# A minibinder for an Algoriphagus nucleotidyltransferase subunit

The binder covers a helical face of the HI0074 family nucleotidyltransferase substrate-binding subunit from Algoriphagus, where leucine, methionine and phenylalanine side chains lie among polar and charged ones. The first helix of the 77-residue minibinder runs along this face, and its second helix meets one edge.

Target sequence: MGCEIPCGRCKTIKSHEMSFELAWNMVKDYLEEQGFVDIKSPRSALKKAFEMNILENGHDWMDLLQDRNLTAHTYDEQKASDMEQLIDHKYFPILKALQLSFKQKLDEE

Starting binder: SIQLILLLARLTYAIFELQVETLMDSFMEEVREAAEKGDEKKIEELLEEFQERYRRYMEEFIRDIRYIIRKLRRALQ

Predicted complex (target, then binder):
Amino acid sequence: MGCEIPCGRCKTIKSHEMSFELAWNMVKDYLEEQGFVDIKSPRSALKKAFEMNILENGHDWMDLLQDRNLTAHTYDEQKASDMEQLIDHKYFPILKALQLSFKQKLDEE
Amino acid sequence: SIQLILLLARLTYAIFELQVETLMDSFMEEVREAAEKGDEKKIEELLEEFQERYRRYMEEFIRDIRYIIRKLRRALQ
């Protein structure tokens, strides 16, 4: 529904959600180009990518997915603040690492 | 693949945007706290730090986009 937390935190959490959506779709497209089929969910894409050594920190990615599902219904100030701290210290680094990994894959083509 | 290169560009921008929004959130929180104390010198220091960090995020983003554009051009040849 609507976001009742400060506009900055709402915007940051929304941007994190966009970043995650782009990340798992990029992983899915890459896996499909490699010949894998039935990649129909963020969980299956991330799991296969970890098996393929495309992702490091598979446990952290699964935490991100679980936290995203839990915070989809969060509108209080404290939970938004907690999520922003997780983004800063835990989830942004793994998104950045994935982006860097895919830059390297462009070099290999 | 062209599609992968384009998705990477979008992700690269999304990461830059997240960096900037996180920076703005912490900057405004710190400015509010300094303003409540009347600490004008701290506010000036916070602004200088914000400007330097924003400049570095922007430079990294531009460097990444230039690299991605080079890859796109090669893929279209």
């Amino acid at each position: 529904m609507g976001c009742e937390i400060p506009c900055g935190r709402c915007k940051t959490i929304k941007s994190h959600e966009m970043s995650f959506e782009l990340a798992w779709n990029m992983v899915k497209d890459y896996l499909e180009e490699q010949g894998f089929v039935d990649i129909k969910s963020p969980r299956s894409a991330l799991k296969k990518a970890f098996e393929m050594n495309i992702l490091e920190n598979g446990h952290d990615w699964m935490d991100l997915l679980q936290d995203r599902n839990l915070t989809a219904h969060t509108y209080d100030e404290q939970k938004a603040s907690d999520m922003e701290q997780l983004i800063d210290h835990k989830y942004f680094p793994i998104l950045k690492a994935l982006q860097l990994s895919f830059k390297q894959k462009l070099d290999e083509e | 693949s062209i599609q992968l290169i384009l998705l990477l560009a979008r992700l690269t921008y999304a990461i830059f945007e997240l960096q900037v929004e996180t920076l703005m959130d912490s900057f405004m929180e710190e400015v509010r706290e300094a303003a409540e104390k009347g600490d004008e010198k701290k506010i000036e220091e916070l602004l200088e730090e914000f400007q330097e960090r924003y400049r570095r995020y922007m430079e990294e983003f531009i460097r990444d986009i230039r690299y991605i554009i080079r890859k796109l051009r090669r893929a279209l040849q």

All structures and binding changes described here are computed predictions, not experimental observations. Each design makes substitutions in the parent, meaning the best binder so far.

## L8H/Y67F

L8, in the first helix, rests against target M26, Q99, F102, K103 and L106. Y67, in the second, hydrogen-bonds to target D107 and the K103 backbone. How does L8H/Y67F bind compared with the starting design?

It is predicted to bind more tightly, and becomes the parent. H8 keeps leucine's contacts and adds hydrogen bonds to the target backbone at Q99 and K103. F67 gives up tyrosine's hydrogen bonds but reaches target L106, while binder K71 trades its salt bridge with target D107 for a hydrogen bond to the L106 backbone. Either substitution could explain the gain.

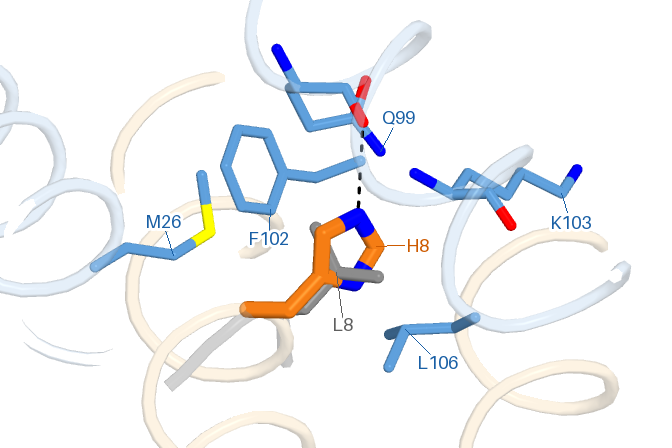
L8H, with the old side chain in gray, the new one in orange, and target M26, Q99, F102, K103 and L106 in blue. Each close-up shows one of several predicted models, with close polar atoms joined by dashes; the discussion ignores those that don't recur across predictions.

## I15Y

I15, in the first helix, touches target F92, L95, K96 and Q99. Is binding preserved, improved or reduced following I15Y?

Greatly reduced, the prediction says, so the parent stays. Tyrosine loses target Q99, and binder H8, R10 and L11 lose target M26, L22 and S19, respectively. The bulky ring probably displaces the helix.

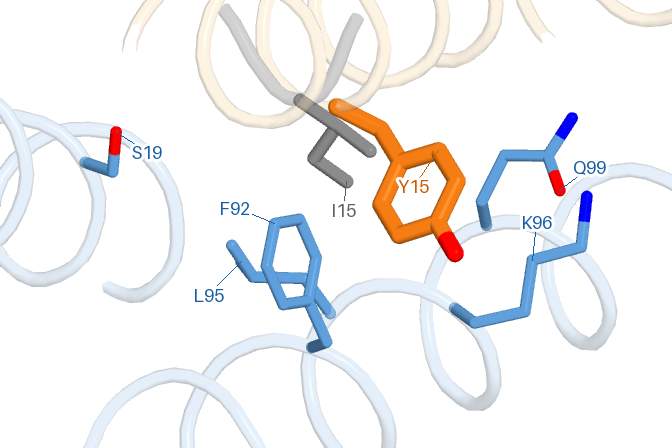
I15Y beside target F92, L95, K96 and Q99.

## T12S/E21R

Binder T12 hydrogen-bonds to target Q99, while binder E21 touches target K11 and hydrogen-bonds to S15. Is T12S/E21R harmful or helpful to the complex?

Neither: it is modelled as roughly neutral and is not kept. Serine's hydroxyl maintains the Q99 bond. Arginine loses the S15 bond but lies against target K11 and T12, possibly an even trade.

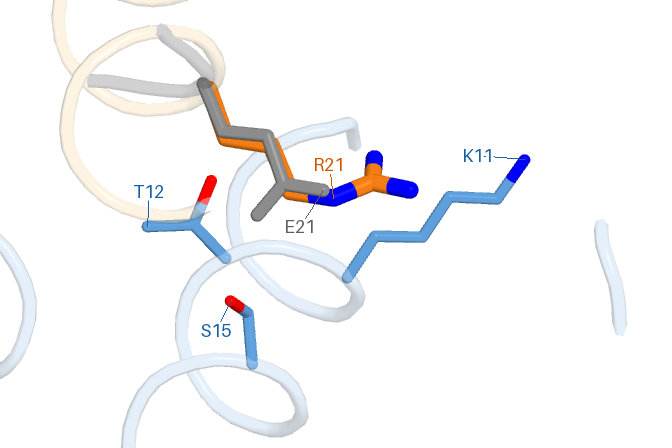
E21R with target K11, T12 and S15.

## I15L

Binder I15 sits against target F92, L95, K96 and Q99. What happens to binding if we go with I15L?

Predicted binding improves, and L15 is carried forward. Leucine touches the same residues, so the contacts alone do not explain the gain. Branching farther from the backbone may fit the patch better, and also tends to favor a helix.

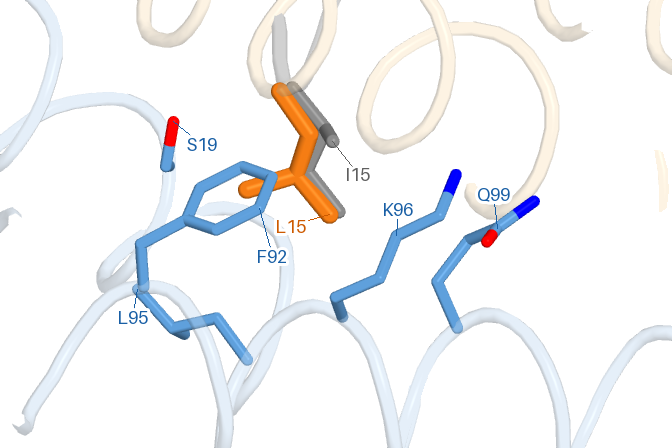
I15L against target F92, L95, K96 and Q99.

## L11I/L15I

Binder L11 nestles among target S19, L22, A23, M26 and Q99, a helical turn from where binder L15 meets the target's F92 patch. How does L11I/L15I compare with the parent?

It is expected to bind far more weakly, and is dropped. I11 leaves target S19, L22 and A23 for L95 and F102, and I15 loses target F92. Undoing I15L probably accounts for some of the loss, but its size suggests that isoleucine also fits position 11 poorly.

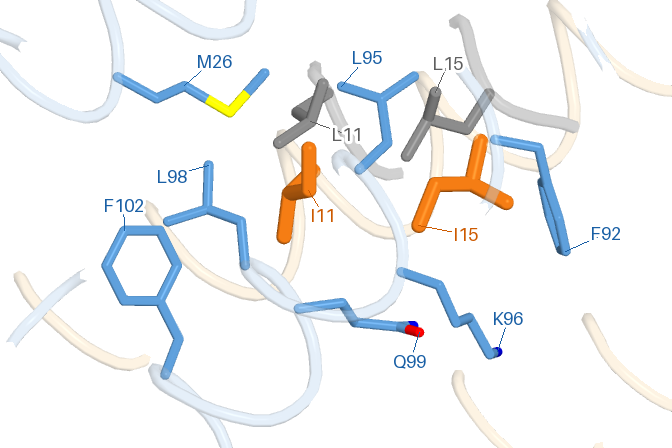
L11I/L15I among target M26, F92, L95, K96, Q99 and F102.

## L7Q

L7, early in the first helix, leans on target M26 and D29. Does L7Q preserve, improve or reduce binding?

Computed binding is preserved, and the parent stands. Glutamine still touches M26 and now hydrogen-bonds to D29, which may offset its lower hydrophobicity.

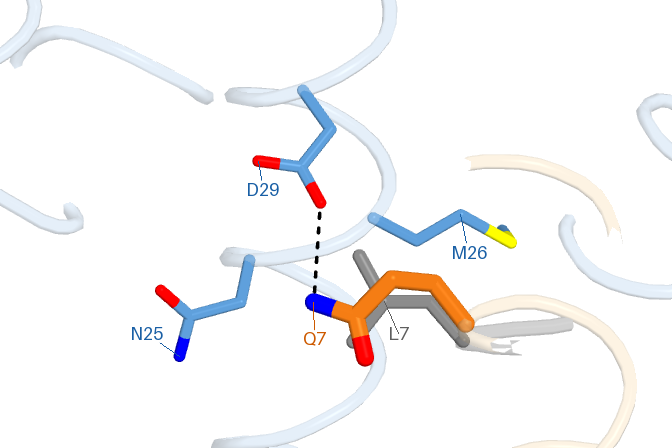
L7Q near target N25, M26 and D29.

## S1D

S1, in the loop at the binder's N terminus, hydrogen-bonds to target E33. Does S1D harm or help the complex?

The predicted effect is about neutral, so S1 remains. Aspartate touches E33 without the hydrogen bond and brings its negative charge near target D29 and E33. A flexible chain end may soften that repulsion.

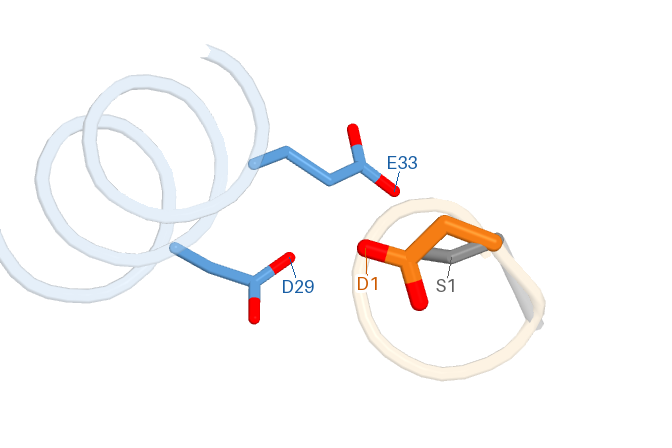
S1D next to target D29 and E33.

## L15Y/D64E

Binder L15 covers target F92, L95, K96 and Q99. D64, in the second helix, forms salt bridges with target K96 and K103 and a hydrogen bond with Q99. What happens with L15Y/D64E?

Modelled binding gets much weaker, and the parent is retained. Y15 loses target Q99, E64 loses the bridge to target K96, and binder H8 parts from target M26 and F102. Tyrosine alone is already very costly here, so D64E cannot be judged separately.

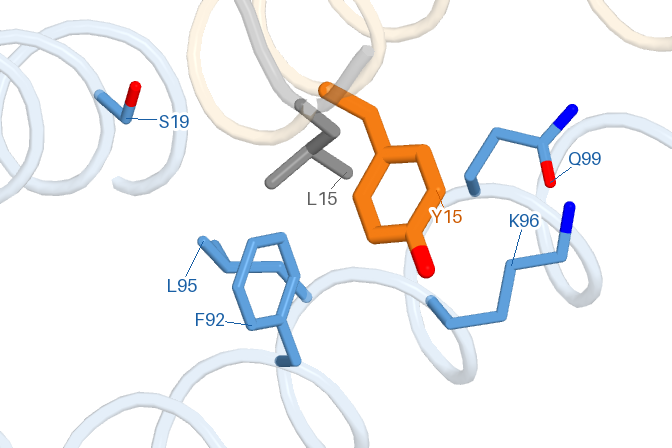
L15Y with target F92, L95, K96 and Q99.

## L4Y/K71W

Binder L4 contacts target Y30, F102 and L106. In the second helix, K71 touches that same L106 and hydrogen-bonds to its backbone. How does L4Y/K71W bind relative to the parent?

Much more weakly, by prediction, so neither substitution is kept. Y4 touches target D29 and Y30 but abandons F102 and L106. W71 lies along target K103, L106 and D107, while binder D64 loses its bridge to K103. Either large ring could be disturbing this end of the interface.

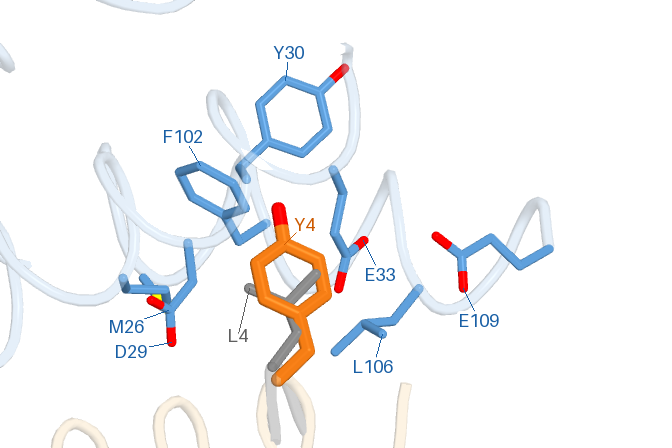
L4Y amid target D29, Y30, F102 and L106.

## L15Y/Q19R

Binder L15 and Q19, a turn apart, both touch target F92. Is binding preserved, improved or reduced after L15Y/Q19R?

Predicted binding is sharply reduced, and the design is set aside. R19 gains a salt bridge with target D88, but Y15 loses target L95 and Q99. Tyrosine is again the likely cause, and the new charge pair does not make up the loss.

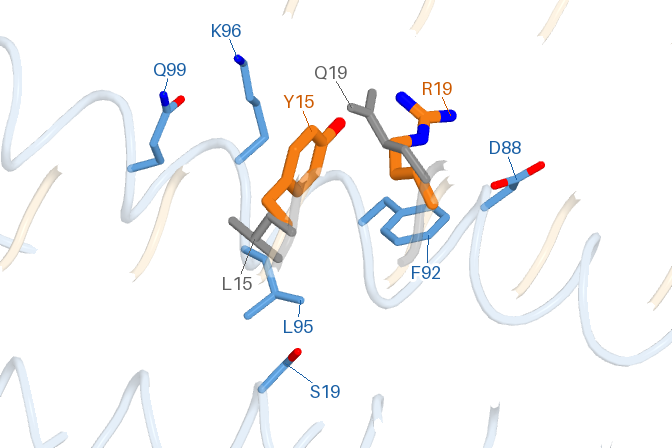
L15Y/Q19R facing target D88, F92, L95, K96 and Q99.

## E21Q

Binder E21 lies against target K11 and hydrogen-bonds to S15. Is E21Q harmful or helpful?

Neither, in the model, and the parent is unchanged. Glutamine keeps both interactions and also touches target T12, suggesting that the negative charge matters little.

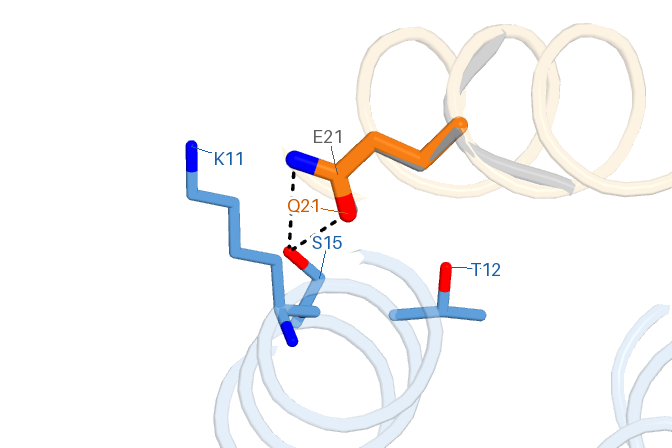
E21Q beside target K11, T12 and S15.

## L11D/D25T

Binder L11 sits among target S19, L22, A23, M26 and Q99. Farther along its helix, D25 hydrogen-bonds to target T12, close to the like-charged target E84. What does L11D/D25T do to binding?

It is predicted to get far weaker, and the design is discarded. The binder cannot be placed reliably, so its contacts are unknown. Burying a charge at position 11 is a plausible cause, though D25T may contribute.

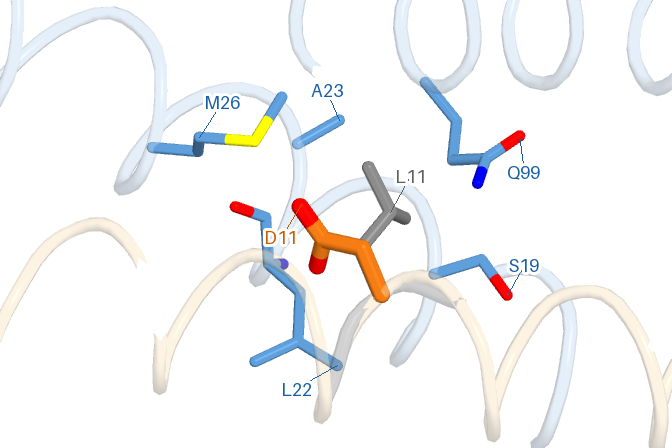
L11D laid onto the parent's pose, with target S19, L22, A23, M26 and Q99.

## S1M

The binder's terminal S1 hydrogen-bonds to target E33. How does the S1M variant compare with the parent?

It is expected to bind about as the parent does, and is not adopted. Methionine bonds to E33 through its backbone and touches target E109, so the serine hydroxyl appears dispensable.

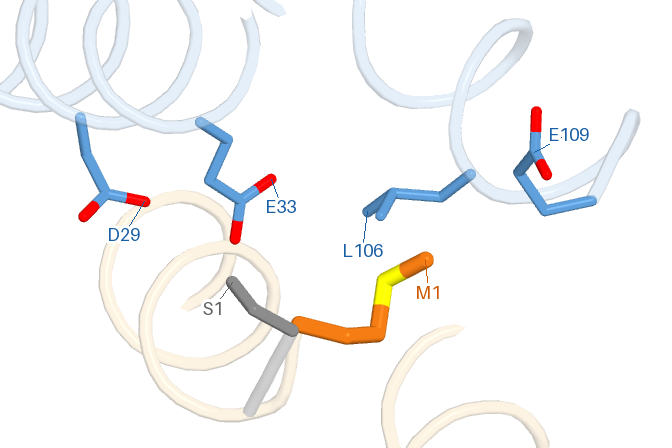
S1M near target D29, E33, L106 and E109.

## S1H/L15W

Binder S1 bonds to target E33, and binder L15 meets target F92, L95, K96 and Q99. Does S1H/L15W preserve, improve or reduce binding?

It greatly reduces predicted binding, so the parent stays. No dependable arrangement of the complex emerges. Since position 1 tolerates other substitutions and position 15 fares badly with tyrosine, tryptophan's bulk is the likelier cause.

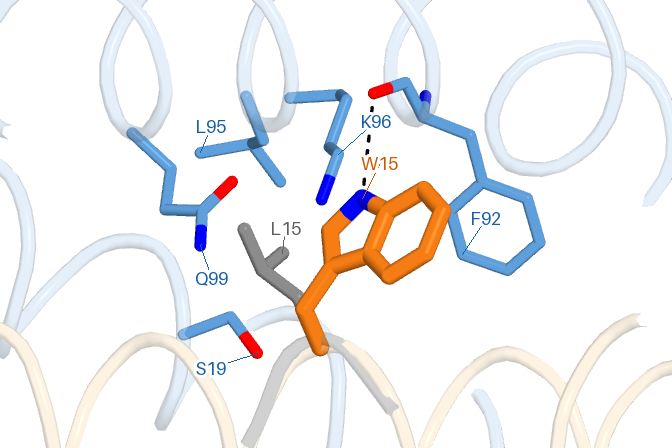
L15W with target F92, L95, K96 and Q99.

## L18V

L18, in the first helix, reaches target T12, S15, H16, I87 and F92. Does L18V harm or help the complex?

It is computed to be roughly neutral, and L18 stays. The shorter valine loses target T12 and I87, while binder L4 and L15 pick up target M26 and S19, respectively. A small resettling may compensate.

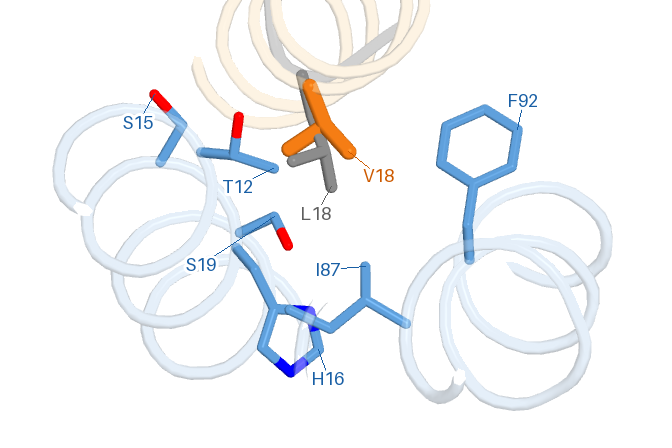
L18V among target T12, S15, H16, I87 and F92.

## T22L/M28R

In the first helix, T22 touches target D88, and M28 makes no lasting contact with the target. What happens if we go with T22L/M28R?

Modelled binding improves, making this the new parent. Binder L22 keeps D88 and adds target T12, I87 and F92, whereas R28 only grazes target G8. Wider hydrophobic coverage is a plausible explanation, but neither substitution is tested alone.

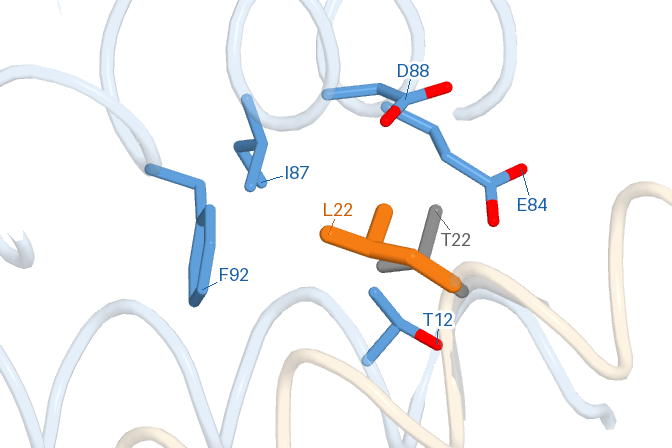
T22L against target T12, E84, I87, D88 and F92.

## L7R/H8L

Binder L7 touches target M26 and D29, and its neighbor H8 hydrogen-bonds to the target backbone at Q99 and K103. How does L7R/H8L bind compared with the parent?

Predicted binding is about the same, and the parent is kept. R7 forms a salt bridge with target D29, while L8 retains histidine's packing without its hydrogen bonds. The bridge may offset their loss, or those bonds may simply add little.

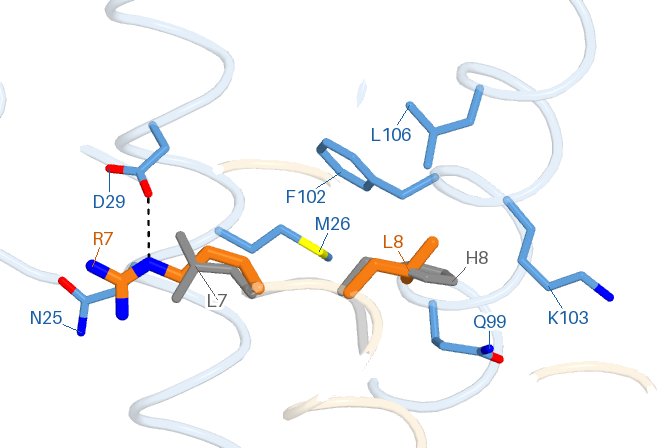
L7R/H8L with target M26, D29, Q99, F102 and K103.

## What this target wants from a binder

The best design overall is L8H/I15L/T22L/M28R/Y67F. It is predicted to bind far better than the starting binder, with a confidently modelled interface.

Final binder: SIQLILLHARLTYALFELQVELLMDSFREEVREAAEKGDEKKIEELLEEFQERYRRYMEEFIRDIRFIIRKLRRALQ

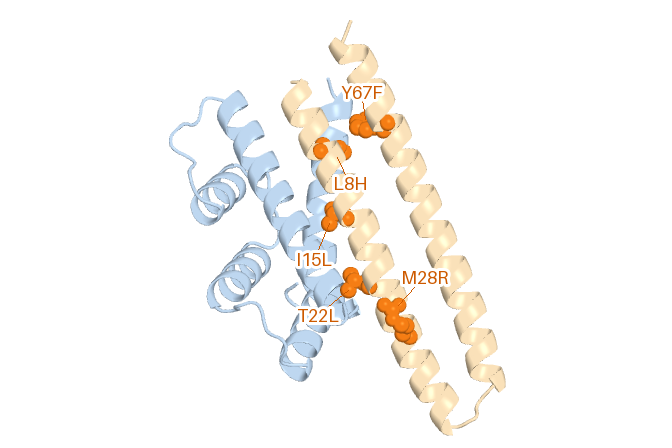
The final complex, with the target in pale blue, the binder in pale orange and the side chains that differ from the start as orange spheres.

The predictions favor a stripe of medium-sized aliphatic side chains along the binder's first helix. L4 meets target Y30, F102 and L106, L11 sits by target M26, and positions 15, 18 and 22 gather around target F92. Leucine at 15 is the clearest preference, and 18 also accepts valine. H8 with F67, and L22 with R28, are favored as pairs. In the second helix, the best design retains acidic E60 and D64 opposite the target's lysines.

Binder positions 1, 7, 12 and 21 appear more forgiving, accepting the alternatives tried with little predicted change. The predictions argue against large aromatic residues at 15 and, less directly, against aspartate or isoleucine at 11 and the pairing of bulky rings at 4 and 71. On this surface, an added hydrogen bond or salt bridge is not expected to rescue a design whose hydrophobic side chains no longer fit.